# Side-chain swaps in a nanobody against a bleomycin resistance protein

The target, a bleomycin resistance protein from Flavobacterium: MITAVISKLPMRNRQVTLDFYTQLLGFRELGNAFYPYYLMLERDSHELHFFLHETLNPKENDGQLYLRTTAIDALYNEYLSKNTPIHPNGVLETKAWGQREFSLLDPDHNLLTFGQAI

The starting binder, a 125-residue nanobody: QVQLVESGGGSVQAGGSLRLSCAASGNIFSRYAMGWFRQGPGKEREGVASIDTSDGSTYYTDSVKGRFTISQDNAKNTIYLQMNSLKPEDTAMYFCAGRRIRFGGLIPEEDVAYWGRGTQVTVSS

Predicted complex (target, then binder):
């Protein structure tokens, strides 16, 4: 019986990733113990983890995540109000396949795509 | 490591045509979006055309739509830019560029992982 699936993405700098996700994306740090090479975050009862990869080339990073939401316009407005850097090719738009989506890159160029079925 | 080599530049009179080629080292096309940028005299470099080499989707800046066509030959690991109905304002150094397939649309300059050295296109009136 699988009870959860948790994504693990690379990060080059623990503090930079922590700050980006908590200040700009509304995540919170999980855990009672500090792990210098690992980071566990949570938003809306969903976990996202990071492992340290200091020599990662962001322009070669294939890390990706698709996040489903029930309130995509509200989420987009939240991120705009925080000055979260939405990718210029990823502005909020309804796609031909019936998803309303927007996208951004984190500091290590992991791609986050947020979507709501329309 | 990826190397990009452009060819096919030259001089042509307005209304003429040129075809640029960009050969990429290695078999990278399934994992990269490719494109063309240009930089005119005294101007900033701008994206011209992009192709997602995995599915063939193409994108163009407005000033070249209907005149330029980007295409690919996966067997030769090469992309092309067919430039028709050339105008003096198309005069520029043209650069081949590549980045990991992430987004649709024209490749933003800040996303580019690999650049070619450029090939000059000159269109006389």
């Amino acid at each position: 019986m699988i009870t959860a699936v948790i994504s693990k993405l690379p990060m080059r700098n623990r503090q930079v990733t922590l700050d980006f996700y908590t200040q700009l994306l509304g995540f919170r740090e999980l855990g009672n113990a500090f792990y210098p090479y690992y980071l566990m975050l949570e938003r809306d009862s969903h976990e996202l983890h990071f492992f340290l990869h200091e020599t990662l080339n962001p322009k070669e990073n294939d890390g990706q995540l698709y996040l489903r939401t029930t309130a995509i316009d509200a989420l987009y407005n939240e991120y705009l109000s925080k000055n979260t850097p939405i990718h210029p090719n990823g502005v909020l738009e309804t796609k031909a396949w019936g998803q309303r989506e927007f996208s951004l890159l984190d500091p290590d160029h992991n791609l986050l795509t947020f979507g709501q079925a329309i | 490591q990826v190397q990009l080599v452009e060819s096919g530049g030259g001089s042509v009179q307005a209304g003429g045509s040129l075809r640029l080629s960009c050969a990429a080292s290695g078999n990278i096309f399934s994992r990269y979006a490719m494109g063309w940028f240009r930089q005119g005299p005294g101007k900033e470099r701008e994206g011209v055309a992009s192709i997602d080499t995995s599915d063939g989707s193409t994108y163009y800046t407005d000033s070249v739509k209907g005149r330029f066509t980007i295409s690919q030959d996966n067997a030769k690991n090469t992309i092309y830019l067919q430039m028709n109905s050339l105008k003096p304002e198309d005069t520029a150094m043209y650069f081949c560029a590549g980045r990991r397939i992430r987004f649709g649309g024209l490749i933003p300059e800040e996303d580019v992982a690999y650049w070619g050295r450029g090939t000059q296109v000159t269109v006389s009136s």

The site took in the target's helical Lys59 and Glu60, loop residues Asn61, Asp62, His87, Pro88 and Asn89, and strand residues including Leu105, His109 and Leu111. The binder met it mainly through CDR3, with help from CDR1. Numbering is sequential along each chain and follows no antibody scheme. All structures and binding outcomes here were computed, not measured.

## T53R and R102V

The binder's Thr53, in CDR2, had no lasting contact, while Arg102, in CDR3, hydrogen-bonded to the target backbone at Asn61, Gly63 and His109. Of the starting design and this variant, the starting design was the better predicted binder. The variant could not be placed reliably. Valine's side chain cannot donate hydrogen bonds, a plausible cost, though T53R may have contributed.

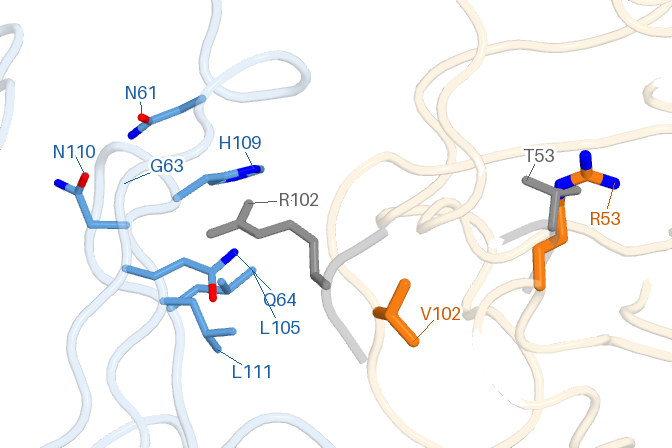
R102V and T53R, with old side chains in gray, new ones in orange, and target residues including Asn61, Gly63 and His109 in blue. These views use one predicted model apiece and draw its polar contacts as dashes; the description keeps to bonds found in a majority of the models.

## R102N

This swap changed only Arg102, the binder's link to that stretch of target backbone. Carrying R102N, the binder was predicted to attach less firmly, and its pose was uncertain. Asparagine can donate hydrogen bonds, so arginine's reach, charge or shape probably mattered here.

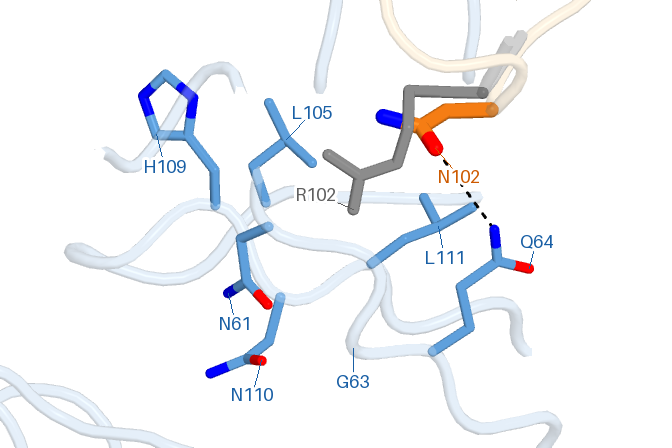
R102N near the target's Asn61, Gly63 and His109.

## R31N and R102Q

The backbone-binding Arg102 was replaced together with CDR1's Arg31, which formed a salt bridge to the target's Asp62. The pair was expected to weaken binding, and no dependable pose emerged. Each swap removed a positive charge near an acidic patch, so either could have been responsible.

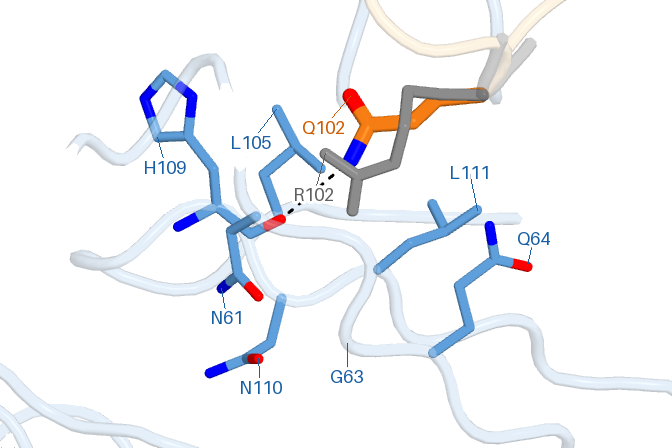
R102Q near the target's Asn61, Gly63 and His109.

## R99P and A113D

In CDR3, Arg99 only grazed the target's Asn89, and Ala113 rested against its Lys59. Here the running best was by far the better predicted binder, and the variant's placement was unresolved. Proline may have distorted the loop, or aspartate may have sat too near the target's Glu60.

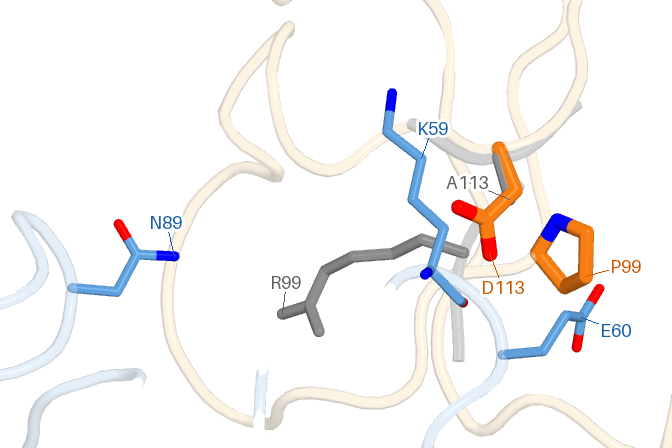
A113D and R99P laid onto the earlier design's pose, with the target's Lys59, Glu60 and Asn89.

## Y32S and A33Q

In CDR1, Tyr32 hydrogen-bonded to the target's Glu60, and Ala33 had no regular partner. With both swaps, the binder was predicted to attach about as firmly, so the running best stayed. Neither new residue held a contact. The binder's Arg100 lost its salt bridge to Glu60, while its Arg99 gained a hydrogen bond to the target's Asn89, perhaps in compensation.

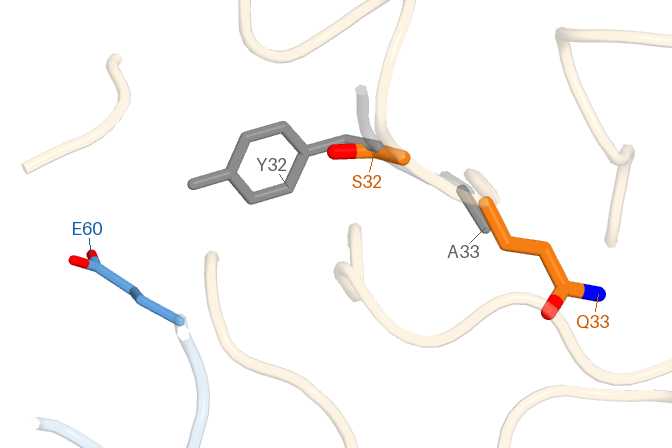
Y32S and A33Q with the target's Glu60.

## R100Y and R102K

The binder's Arg100 lay against the target's Glu60 and formed salt bridges with it and Asp62, while Arg102 bound the target backbone. These swaps were expected to weaken binding and left the pose in doubt. Tyrosine gave up the charge, and lysine kept it without arginine's broad hydrogen-bonding head. Either loss might explain the result.

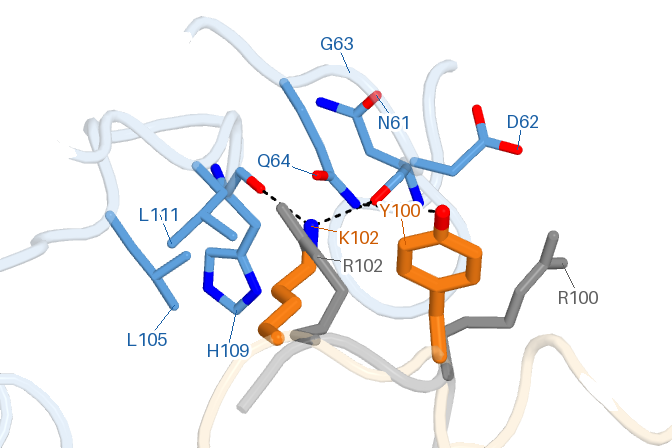
R102K and R100Y near the target's Asn61, Asp62, Gly63 and His109.

## G104S

Gly104, in CDR3, hydrogen-bonded through its backbone to the target's Asn89. Neither the variant nor the running best was a clearly better predicted binder, and the swap was not kept. Serine preserved the bond, as a backbone contact would allow, and the binder's Glu110 gained a backbone hydrogen bond to the target's Lys59.

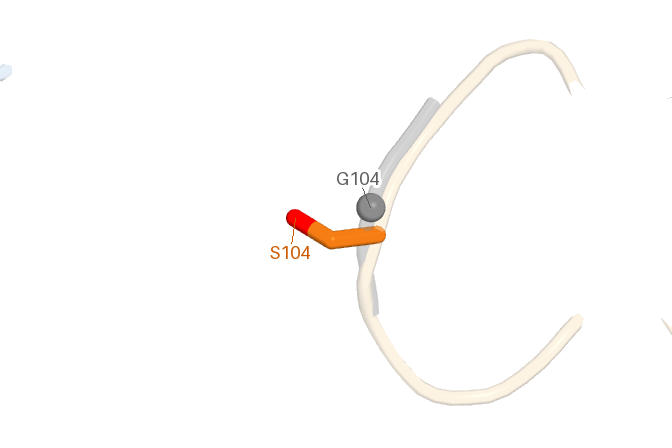
G104S, with no target residue close enough to be drawn.

## R100K and D111S

The binder's Arg100 bridged the target's Glu60 and Asp62, and its Asp111 hydrogen-bonded to the target's His87. Carrying both swaps, it was predicted to hold less firmly, with no trustworthy pose. Lysine may span neighboring carboxylates less well than arginine, or serine may have fallen short of the histidine.

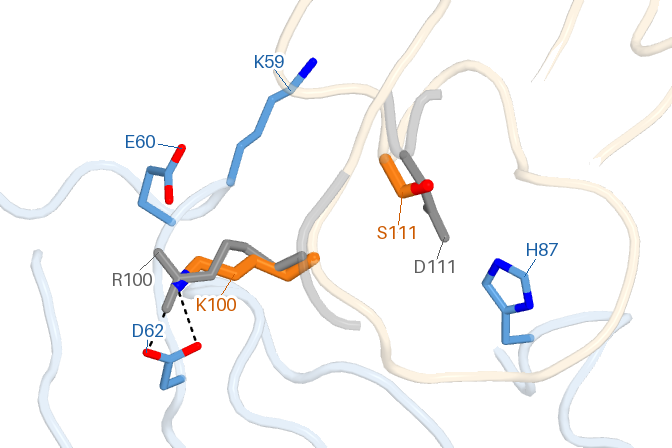
R100K and D111S with the target's Lys59, Glu60, Asp62 and His87.

## G104S and Y114K

The binder's Gly104 made its backbone bond to the target's Asn89, while Tyr114, at the end of CDR3, leaned on and hydrogen-bonded to the target's Glu60. The pair was expected to improve binding and became the running best. Ser104 kept the backbone bond, Lys114 formed a salt bridge with Glu60, and the binder's Tyr32 settled against that same glutamate. Since G104S alone had changed little, the new charge pair was the likelier cause.

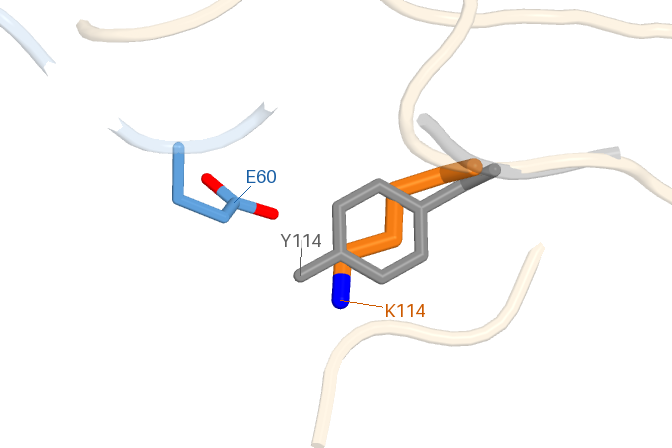
Y114K with the target's Glu60.

## P108L

Pro108, in CDR3, now lay against the target's His87, Pro88 and Asn89. Of the two designs, the variant was the better predicted binder, and P108L was carried forward. Leu108 touched His87 and Pro88 but not Asn89, and the binder's Val112 lost its backbone hydrogen bond to the target's Lys59. The contacts alone did not explain the gain, though a flexible aliphatic chain may fit those rings more snugly.

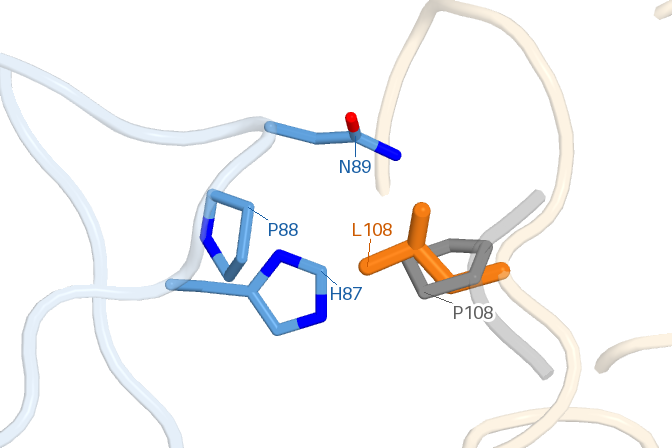
P108L with the target's His87, Pro88 and Asn89.

## Y32F and F103G

The binder's Tyr32 touched and hydrogen-bonded to the target's Glu60, and its Phe103 nestled among the target's His87, Asn89, Leu105 and Leu111. With these swaps it was predicted to attach far less firmly and could not be positioned with confidence. An earlier design had tolerated losing Tyr32, so emptying the hydrophobic spot at 103 was the stronger suspect.

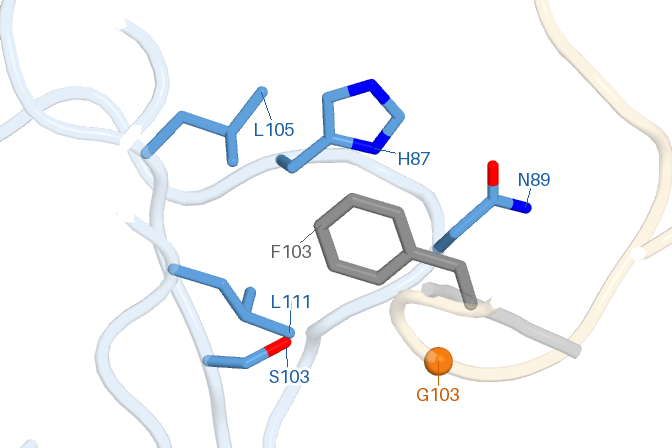
F103G with the target's His87, Asn89, Leu105 and Leu111.

## R99N and L108F

The binder's Arg99 brushed the target's Asn89, and Leu108 covered its His87 and Pro88. The swaps were expected to weaken binding greatly. Asn99 made no lasting contact, while Phe108 kept leucine's partners. The binder's Val112 regained its bond to the target's Lys59, but Tyr32 stopped packing against Glu60, and Arg102 lost the target's Gly63 and Leu111. Either swap might have shifted the loop.

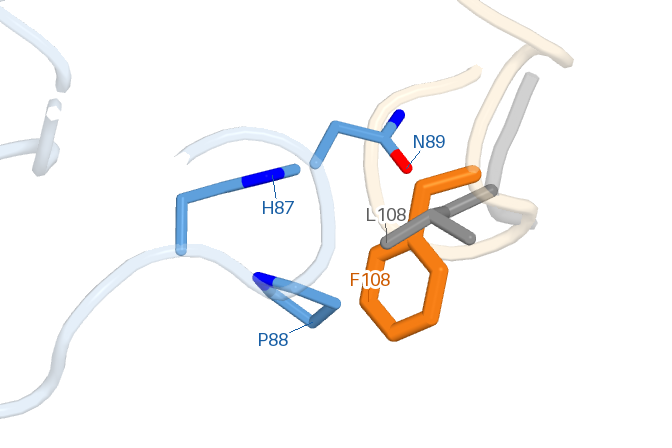
L108F with the target's His87, Pro88 and Asn89.

## F103D and D111Q

The binder's Phe103 filled the patch around the target's Leu105 and Leu111, and Asp111 bonded to the target's His87. The running best was much the better predicted binder of the two. Asp103 hydrogen-bonded to His87 but gave up the packing, Gln111 only skimmed the target's Lys59, His87 and Leu105, and the binder's Arg102 came against the target's Asp62. A carboxylate beside leucines was probably costly, though D111Q may have added to the loss.

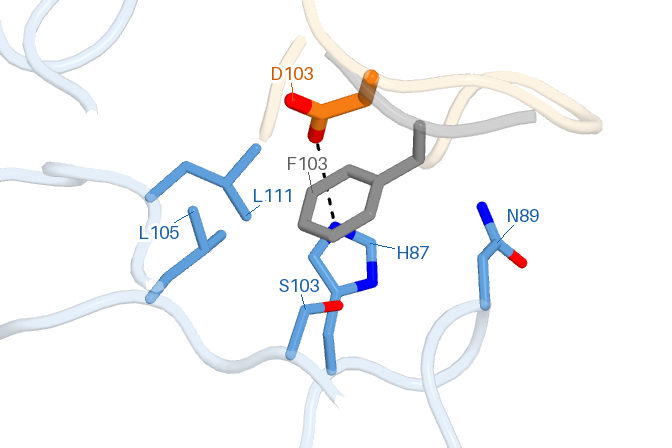
F103D with the target's His87, Asn89, Leu105 and Leu111.

## R102H and A113F

The binder's Arg102 bonded to the target backbone and lay on the target's Leu111, while Ala113 touched its Lys59. Carrying both swaps, the binder was predicted to attach much less firmly, and its orientation was uncertain. Histidine lacks arginine's reach, and phenylalanine may have crowded a place suited to a methyl group.

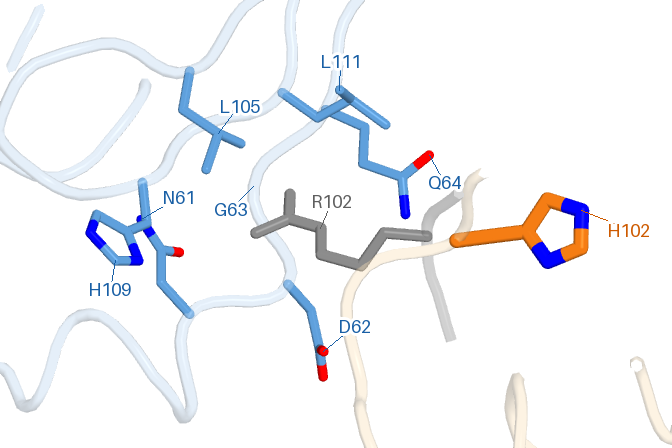
R102H near the target's Asn61, Gly63, His109 and Leu111.

## D55G and F103L

Asp55, in CDR2, had no persistent contact, while Phe103 sat among the target's His87, Asn89, Leu105 and Leu111. The pair was expected to improve binding and became the running best. Gly55 also stayed clear of the target. Leu103 kept those partners except Leu105, which the binder's Ile101 took up. Arg100 came to lie against the target's Asp62, and Arg102 lost its bonds to the target backbone. A smaller hydrophobe may have let CDR3 reseat, although removing an acidic residue could also have helped.

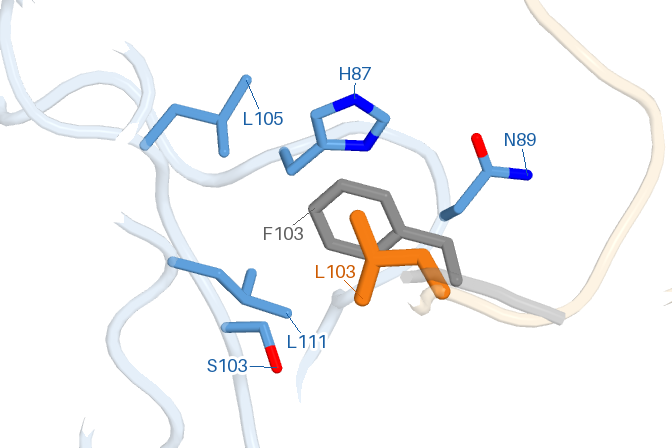
F103L with the target's His87, Asn89, Leu105 and Leu111.

## L103F and K114Y

The binder's Leu103 touched the target's His87, Asn89 and Leu111, and Lys114 paired with its Glu60. Between this double reversion and the running best, the running best was by far the better predicted binder. Phe103 regained the target's Leu105, Tyr114 leaned on and hydrogen-bonded to Glu60, and Arg102 recovered its backbone bonds. The new packing by the binder's Arg100 and Ile101 disappeared. Those recovered bonds apparently could not offset the lost salt bridge and packing.

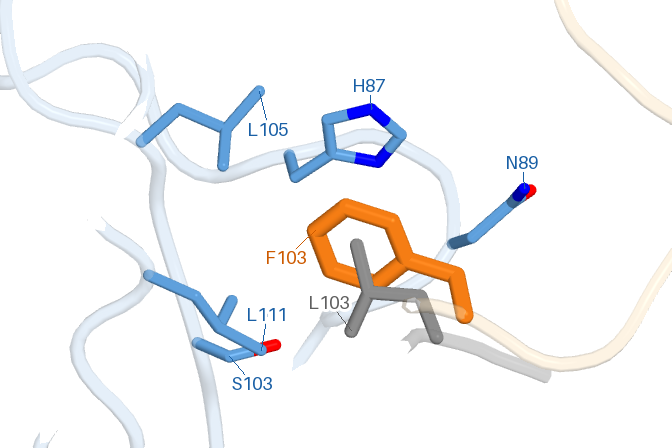
L103F with the target's His87, Asn89, Leu105 and Leu111.

## L108F and D111L

The binder's Leu108 rested on the target's His87 and Pro88, and Asp111 hydrogen-bonded to the same histidine. With these swaps, it was predicted to hold far less firmly, and no credible pose was found. Leucine could not replace aspartate's hydrogen bond, and phenylalanine may have been too bulky, but the effects could not be separated.

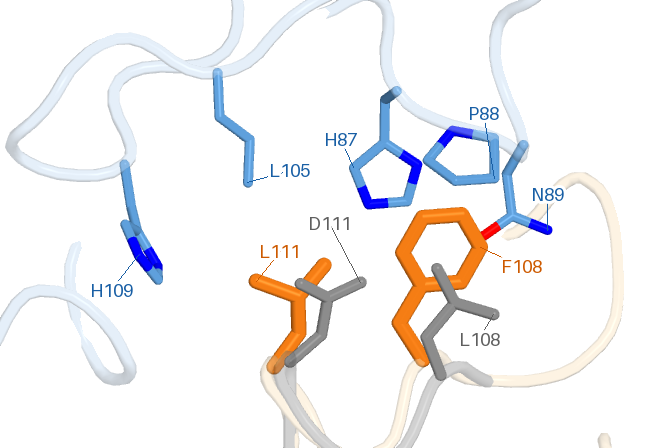
L108F and D111L laid onto the earlier design's pose, with the target's His87, Pro88 and Asn89.

## L103Y and A113K

The binder's Leu103 lay against the target's His87, Asn89 and Leu111, and Ala113 against its Lys59. The swaps were expected to weaken binding sharply and left the placement unclear. Tyrosine brought bulk and a hydroxyl to a partly nonpolar spot, while the new lysine may have been crowded or repelled by Lys59.

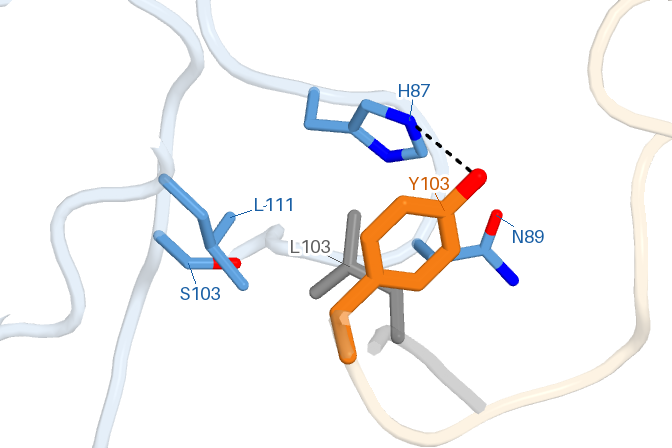
L103Y with the target's His87, Asn89, Ser103 and Leu111.

## What the target wants from a binder

The best design overall carried D55G, F103L, G104S, P108L and Y114K. It was predicted to bind far better than the start, with a confidently modelled interface.

Its sequence: QVQLVESGGGSVQAGGSLRLSCAASGNIFSRYAMGWFRQGPGKEREGVASIDTSGGSTYYTDSVKGRFTISQDNAKNTIYLQMNSLKPEDTAMYFCAGRRIRLSGLILEEDVAKWGRGTQVTVSS

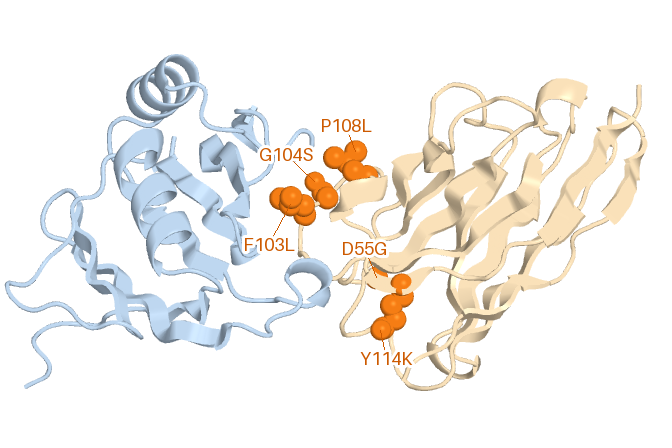
The whole final complex, with the target in pale blue, the binder in pale orange and the side chains that differ from the start as orange spheres.

The predictions favored positive charge facing the target's acidic patch, with binder Lys114 on Glu60 and Arg100 on Asp62. The binder's Tyr32 also met Glu60 but had seemed dispensable earlier. Across the site they favored aliphatic packing: binder Leu103 against the target's His87, Asn89 and Leu111, Ile101 against Leu105, and Leu108 against His87 and Pro88. The binder's Asp111 hydrogen-bonded to His87, its Leu106 backbone held Asn89, and the small Ala113 fitted against Lys59.

The predictions also favored keeping the binder's Arg102. Every design replacing it fared worse, yet its backbone bonds were absent from the best design, so its role remained unsettled. They argued against glycine, aspartate or tyrosine at binder position 103, phenylalanine at 108, anything larger than alanine at 113, and replacing Arg99, Arg100 or Asp111. Those warnings all came from paired swaps, so each is less certain than the case for leucine at 108, which was tested alone.